# Binding the helix of a DUF4164 protein

A lone phenylalanine stands out from the long helix of this target, a DUF4164 domain-containing protein from Hyphomicrobiales. Leucines, valines and isoleucines extend the hydrophobic stripe on either side of it, bordered by arginines and glutamates. The binder is a 93-residue minibinder that lays two helices along this stripe. Nothing here has been tested at the bench: structures and outcomes alike are computed.

Target sequence: MADEPDSSLLTLVRRIDARTERMAEDIHHLEVRVTALEEAVVENSRRFERLEHRVGRIERALDPIDLQ

Starting binder: SKESEEEKRRELRAMLRYITAALKYGKAAQADAEQISEELREEIREARRRGERSASRRAHDALALLTVQTAAITAFIGGLERALDMVSRSLRQ

Predicted complex (target, then binder):
């Protein structure tokens, strides 16, 4: 004896499908935010390199100058 | 001579401006790094709550790298502050 789906079962399946779709969208948005943060870290690395270069120039400029 | 001292002071004032600009740049980078770190920790918590191991690992790796960079930025800021002190004192003499 095989039971056919009724309107209650179809409603449940549709709710599960909608929830699954929202979860997939939430996961996608999470991945987008993580990617954006990874890119921000890369940009900060470039700012660090610029700072390192400026510090090096300052240190070299100060070495030959007698500031004492 | 007066001309030589004027040249030296002019050079020191240019150096002071350069160090000041570098400090402003470094402190902005430090503040941004701290904000990015807070956001990364939040995303790590969210990814773990959702069982998203790939996103959690990516965010954790980014945070680890940023932590090293932040320590380096902080050290350079300290060096710049010491240089600022030296130049400032020389200009007051």
């Amino acid at each position: 004896m095989a039971d056919e789906p009724d309107s209650s079962l179809l409603t449940l399946v549709r709710r599960i499908d909608a929830r699954t779709e929202r979860m997939a969208e939430d996961i996608h948005h999470l991945e987008v935010r993580v990617t954006a943060l990874e890119e921000a870290v890369v940009e900060n690395s470039r700012r660090f390199e610029r700072l390192e270069h400026r510090v090096g120039r300052i240190e070299r400029a100060l070495d030959p100058i007698d500031l004492q | 001579s007066k001309e030589s001292e004027e040249e030296k002071r002019r050079e020191l004032r240019a150096m002071l401006r350069y160090i000041t600009a570098a400090l402003k740049y470094g402190k902005a980078a430090q503040a941004d790094a701290e904000q990015i770190s807070e956001e990364l920790r939040e995303e790590i918590r969210e990814a773990r709550r959702r069982g998203e191991r790939s996103a959690s690992r990516r965010a954790h790796d980014a945070l680890a790298l940023l932590t090293v960079q932040t320590a380096a930025i902080t050290a350079f800021i300290g060096g710049l502050e010491r240089a600022l002190d030296m130049v400032s004192r020389s200009l007051r003499q």

Each variant is made from the best design so far and compared with it. The residues being replaced are always the binder's, and their partners are the target's.

## Along helix 1 and out to the binder's tail

Problem: Binder residues Ile36 and Glu39 rest on the target's Ala40 and Leu37, while Ser90 grazes Leu67. With histidine, asparagine and valine in their respective places, is predicted binding upgraded or downgraded?

Solution: It is sharply downgraded, and the binder cannot be placed reliably. Losing hydrophobic cover over Ala40 may matter, but the three replacements cannot be judged separately.

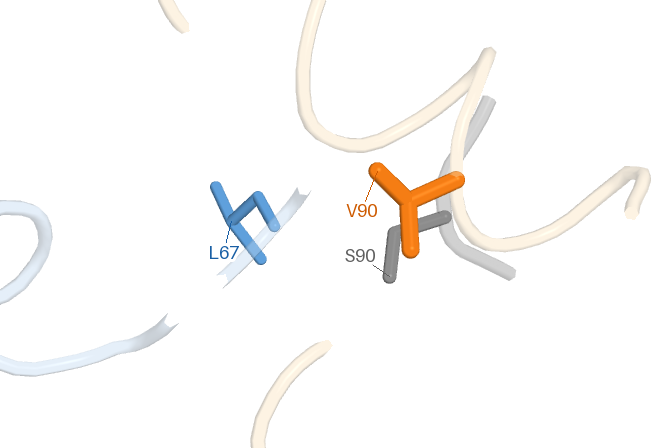
Valine in place of Ser90 near Leu67, laid onto the earlier pose, with the old side chain gray, the new one orange and target residues blue. In every panel, a dashed line is a polar contact in that particular model; some don't hold up in repeat predictions, and the text doesn't count them.

Problem: Tyr18 lies against Arg54 and Ile58 and hydrogen-bonds to Arg57. Is tryptophan in its place worth pursuing?

Solution: No, it is predicted to bind far worse, with no dependable pose. Tryptophan lacks the hydroxyl, and its larger ring may fit poorly here.

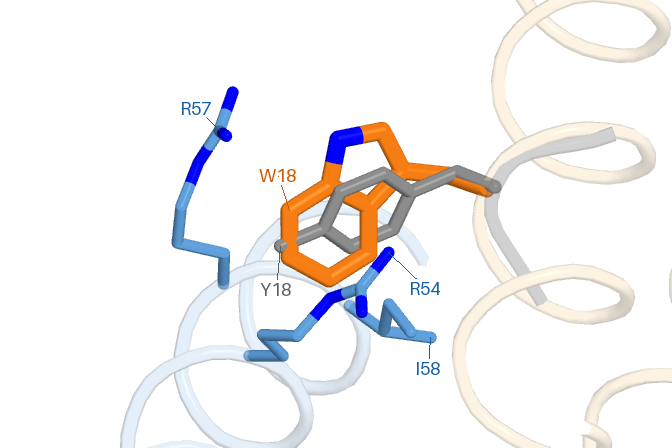
Tryptophan in place of Tyr18, with Arg54, Arg57 and Ile58.

Problem: Ala33 only brushes Asn44. Does asparagine in its place enhance binding?

Solution: No, modelled binding falls steeply and the arrangement becomes uncertain. A slight contact need not mean spare room, and asparagine also favors helices less than alanine does.

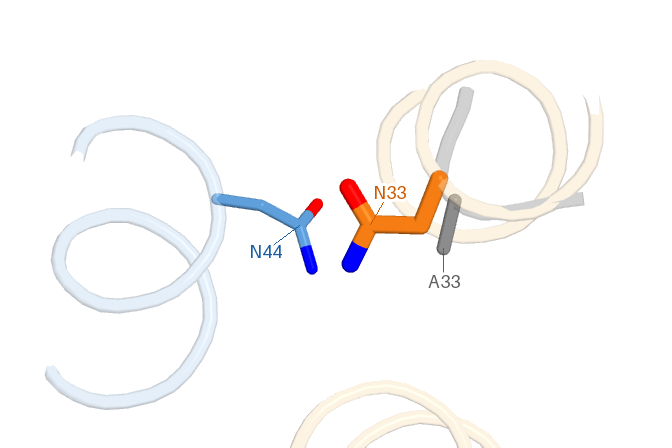
Asparagine in place of Ala33 near Asn44, laid onto the earlier pose.

Problem: Ala21 just reaches Arg54. Would you expect lysine in its place to destabilise the complex?

Solution: Yes, severe destabilisation is predicted, and no clear pose emerges. A long, positive side chain is probably unwelcome beside an arginine.

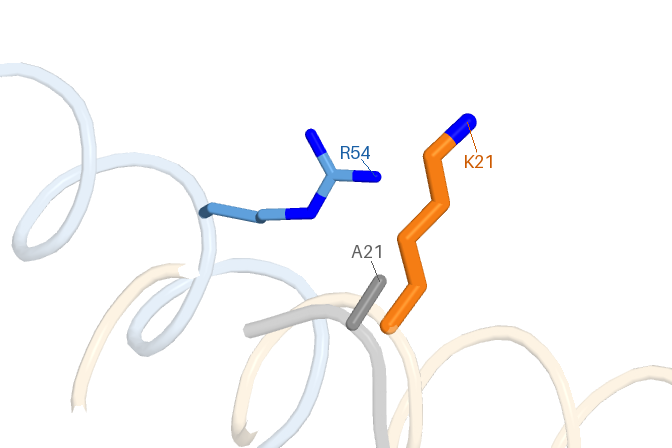
Lysine in place of Ala21, with Arg54.

Problem: Met15 nestles against Ile58 and Ala61. Is alanine in its place an upgrade or a downgrade?

Solution: It is a large predicted downgrade, leaving the binder's position unresolved. A methyl group presumably cannot cover what methionine does.

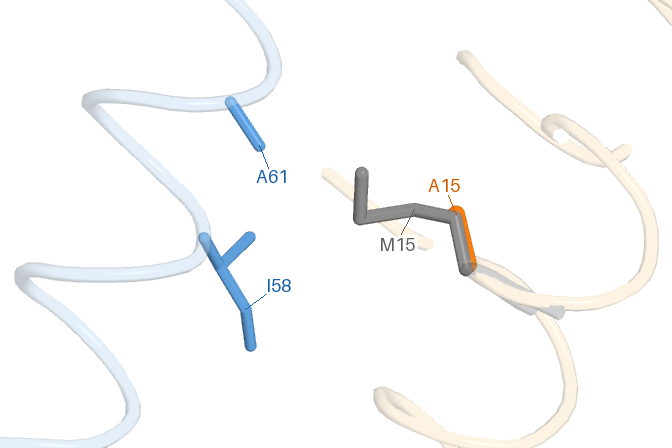
Alanine in place of Met15 near Ile58 and Ala61, laid onto the earlier pose.

Problem: Is leucine in place of Met15, facing the same Ile58 and Ala61, worth pursuing?

Solution: No, expected binding is again far worse, without a trustworthy pose. Together, the two variants suggest that methionine's unbranched reach matters beyond its hydrophobicity.

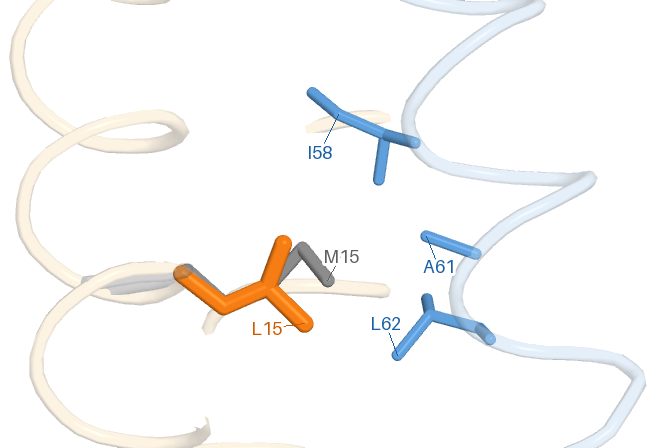
Leucine in place of Met15 near Ile58, Ala61 and Leu62, laid onto the earlier pose.

## The loop and the hydrophobic stripe

Problem: Glu52, in the binder's loop, leans on Ile27 and Leu30, close to the like charge of Glu31. Does aspartate in its place enhance binding?

Solution: No, predicted binding drops greatly and the docking is unclear. Aspartate keeps the charge but has one less methylene, which may cost packing or disturb the loop.

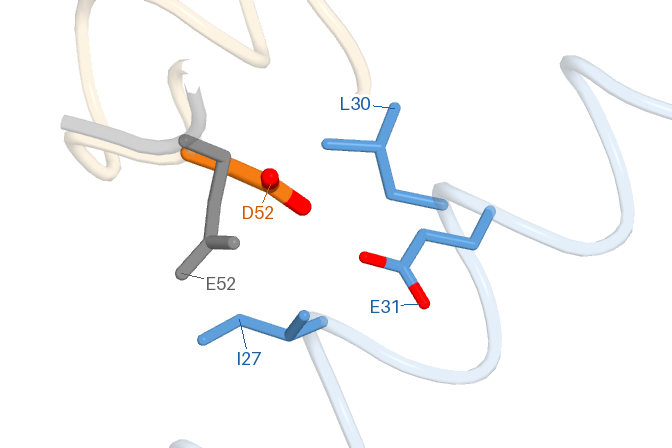
Aspartate in place of Glu52, with Ile27, Leu30 and Glu31.

Problem: Phe76 sits among the target's Phe48, Leu51, Glu52 and Val55. Would you expect tyrosine in its place to destabilise the complex?

Solution: Yes, the modelled complex is much less stable and has no settled geometry. The added hydroxyl may be crowded, or buried without a partner.

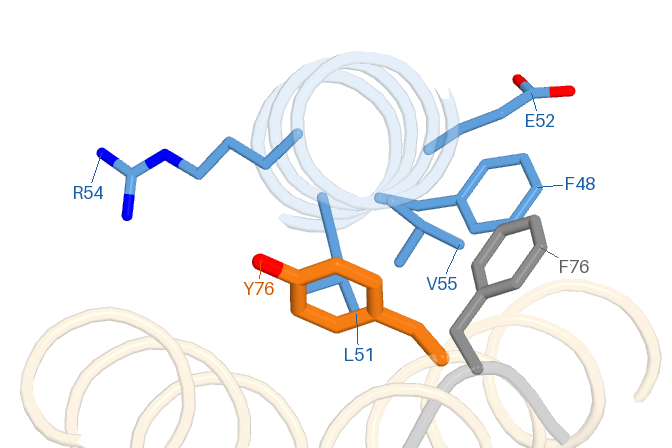
Tyrosine in place of Phe76 near Phe48, Leu51, Glu52 and Val55, laid onto the earlier pose.

Problem: Ala59 touches Val34. Is glutamate in its place an upgrade or a downgrade?

Solution: It is a steep predicted downgrade, with no credible placement. Glutamate probably forces both bulk and charge against the valine.

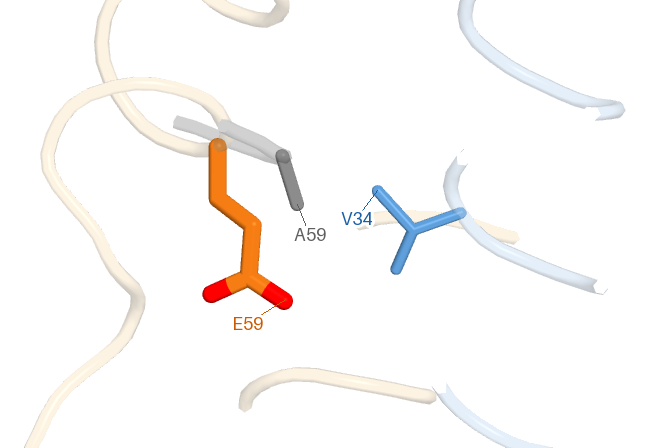
Glutamate in place of Ala59 near Val34, laid onto the earlier pose.

Problem: Glu43 lies along Leu30 and Arg33, forming a salt bridge with the latter. Is valine in its place worth pursuing?

Solution: No, it is predicted to bind worse, and its pose is doubtful. Short, uncharged valine cannot keep the salt bridge, which likely explains the loss.

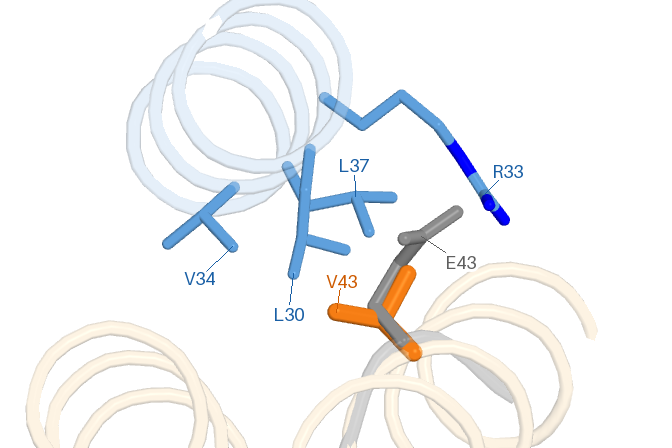
Valine in place of Glu43, with Leu30, Arg33, Val34 and Leu37.

Problem: Ile73 presses against Phe48 and Leu51. Does glutamate in its place enhance binding?

Solution: No, computed binding is greatly reduced, and no firm pose remains. Burying a carboxylate against these nonpolar residues is probably costly.

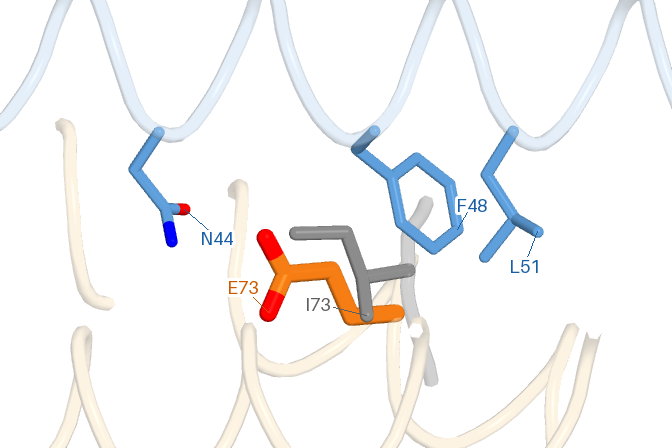
Glutamate in place of Ile73, with Asn44, Phe48 and Leu51.

## Around Asn44 and along helix 2

Problem: Ala29 grazes Asn44 and Arg47, Glu39 rests on Leu37, and Glu46 skims Leu30 and Arg33. Would you expect aspartate, isoleucine and tryptophan in their respective places to destabilise the complex?

Solution: No, predicted stability stays about the same, so these replacements are not kept. Asp29 forms a salt bridge with Arg47 and a backbone hydrogen bond to Asn44, Ile39 meets Leu37, and Trp46 covers Leu30. Farther along, Met15 trades Ala61 for Leu62, Tyr18 loses its bond to Arg57, and Ile19 leaves Ile58. Gains and losses may simply cancel.

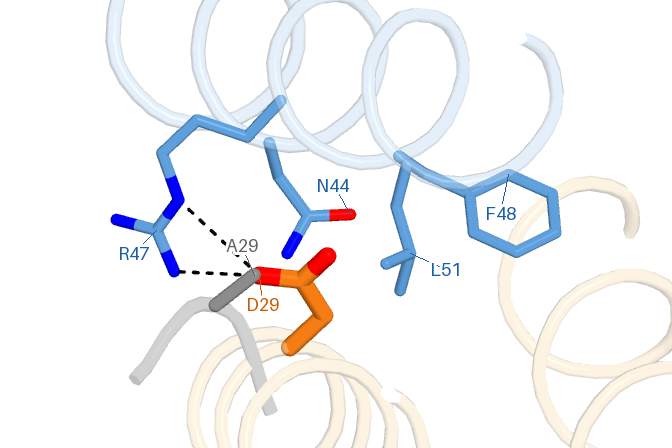
Aspartate in place of Ala29, with Asn44, Arg47, Phe48 and Leu51.

Problem: Return to Phe76, set among the target's Phe48, Leu51, Glu52 and Val55. Is tryptophan in its place an upgrade or a downgrade?

Solution: It is a major predicted downgrade, with no convincing pose. As with tyrosine, a side chain larger than phenylalanine seems not to fit.

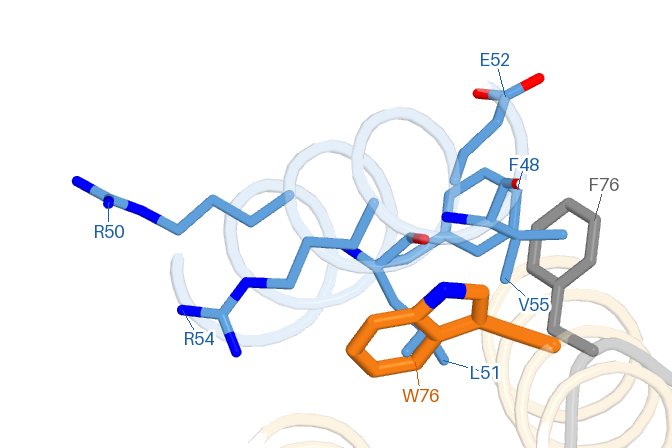
Tryptophan in place of Phe76 near Phe48, Leu51, Glu52 and Val55, laid onto the earlier pose.

Problem: Leu66 covers Val41 and Asn44. Is alanine in its place worth pursuing?

Solution: No, modelled binding is worse and the placement uncertain. Trimming the leucine likely leaves a gap over Val41.

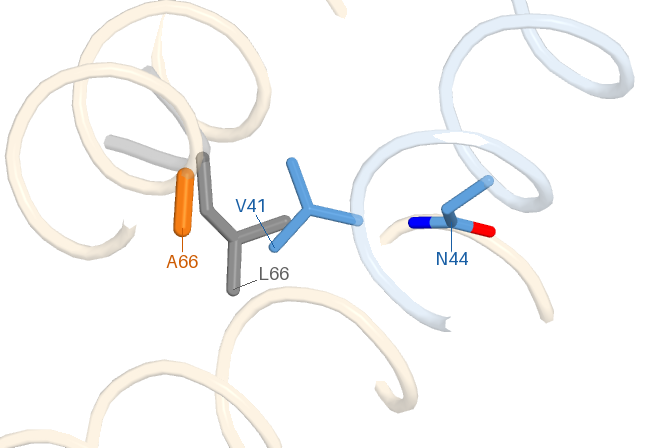
Alanine in place of Leu66, with Val41 and Asn44.

Problem: Met86 touches Leu67, in the target's tail. Does alanine in its place enhance binding?

Solution: Yes, predicted binding improves, making this the best design so far. Ala86 still touches Leu67, and Met15 now reaches Leu62. The smaller side chain may let this end settle, though the contacts offer only a partial explanation.

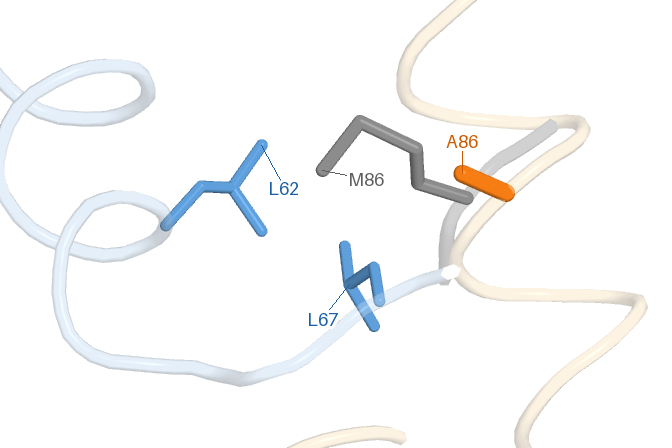
Alanine in place of Met86, with Leu62 and Leu67.

## The Phe48 patch and the charged flanks

Problem: Ala72 sits against Phe48. Would you expect asparagine in its place to destabilise the complex?

Solution: Yes, a large loss of stability is predicted, and the pose is no longer reliable. A bigger, polar side chain probably suits this close approach to the ring poorly.

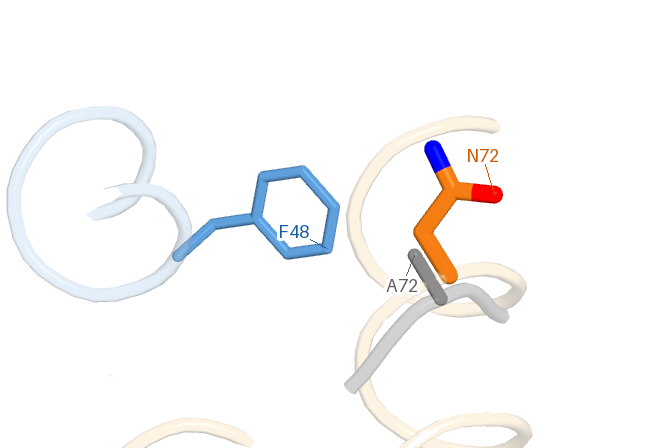
Asparagine in place of Ala72, with Phe48.

Problem: Tyr25 lies across Arg47, Arg50, Leu51 and Arg54, with a hydrogen bond to Arg50. Is glutamate in its place an upgrade or a downgrade?

Solution: It is a predicted upgrade, and joins Ala86 in the best design so far. Glu25 keeps contact with Leu51 and forms a salt bridge with Arg54. Nearby, Ala29 gains a backbone hydrogen bond to Asn44 and Gln69 bonds to the backbone of Val41, although a few packing contacts along helix 1 disappear. A negative charge plausibly suits this arginine cluster better than a ring does.

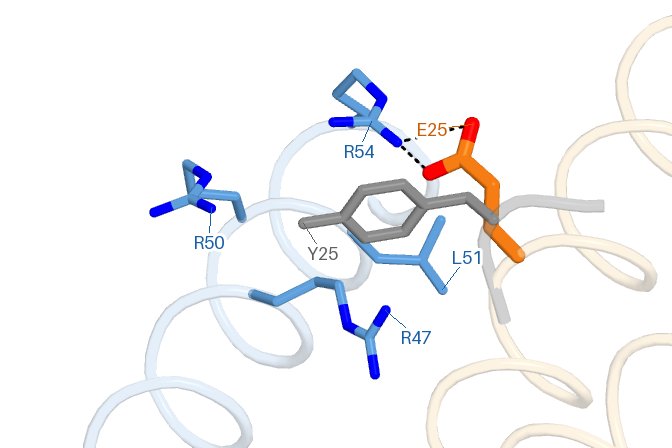
Glutamate in place of Tyr25, with Arg47, Arg50, Leu51 and Arg54.

Problem: Ala55 touches Leu30, Ile73 now rests on Phe48, and Phe76 meets the target's Phe48, Leu51, Glu52 and Val55. Is a variant with leucine, tyrosine and leucine in their respective places worth pursuing?

Solution: Yes, it is predicted to bind better, and all three replacements enter the best design so far. Leu55 reaches Glu31 as well as Leu30. Tyr73 lies against Asn44, Phe48 and Leu51, hydrogen-bonding to Asn44 and to the backbone of both Asn44 and Phe48. Leu76 keeps the old ring's partners, while Glu25 leaves Leu51 and moves its salt bridge from Arg54 to Arg47. The smaller leucine may make room for the tyrosine, but no single replacement can take the credit.

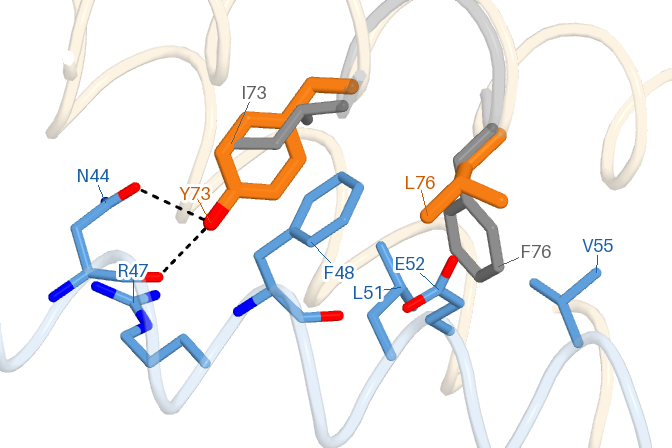
Leucine in place of Phe76 and tyrosine in place of Ile73, with Asn44, Phe48, Leu51 and Val55.

Problem: Arg58 forms salt bridges with Glu31 and Glu38, hydrogen-bonds to Thr35, and lies along Val34 and Glu38. Does lysine in its place enhance binding?

Solution: No, predicted binding is essentially unaltered, and arginine stays. Lys58 keeps the packing and the Glu38 bridge but loses Glu31 and Thr35, suggesting that those two contacts add little.

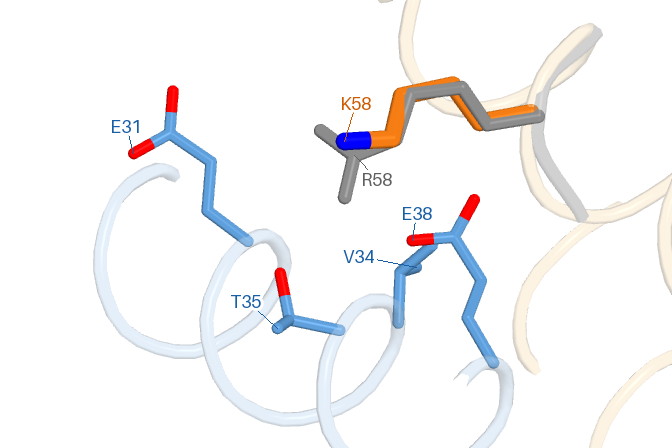
Lysine in place of Arg58, with Glu31, Val34, Thr35 and Glu38.

## What the target asks of a binder

The best design overall carries Glu25, Leu55, Tyr73, Leu76 and Ala86. It is predicted to bind far better than the start, with a confidently modelled interface.

Final binder: SKESEEEKRRELRAMLRYITAALKEGKAAQADAEQISEELREEIREARRRGERSLSRRAHDALALLTVQTAAYTALIGGLERALDAVSRSLRQ

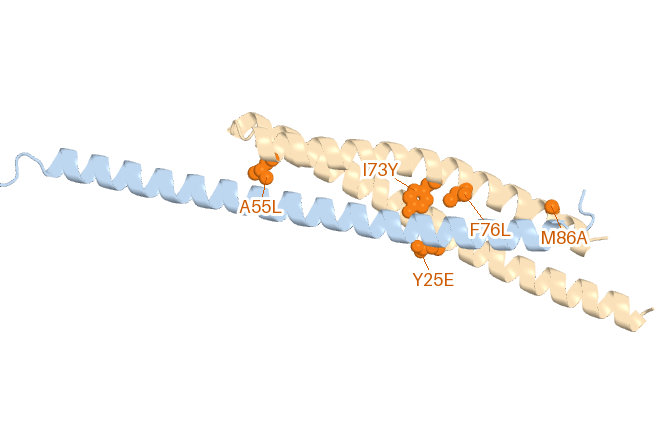
The final complex, with the target pale blue, the binder pale orange and side chains that differ from the start as orange spheres.

The predictions favor closely fitted cover along the hydrophobic stripe. Around the target's Phe48, that means a small Ala72, a Tyr73 that both packs and hydrogen-bonds, and a Leu76 without excess bulk. Toward one end, Met15 and Tyr18 hold the target's Ile58. Toward the other, Leu66 covers Val41, Ala59 fits against Val34, Leu55 meets Leu30, and the loop's Glu52 reaches Ile27.

On the flanks, the predictions favor complementary charge: the binder's Glu25 by the arginine cluster, Glu43 opposite Arg33, and arginine or lysine at 58 opposite Glu38. At the binder's tail, they prefer alanine to methionine at 86.

They disfavor charge against nonpolar surface at binder positions 59 and 73, lysine at 21, asparagine at 33 or 72, and larger rings at 18 or 76. Shortening Met15, Glu52 or Leu66 is also predicted to weaken binding, even where the replacement looks conservative.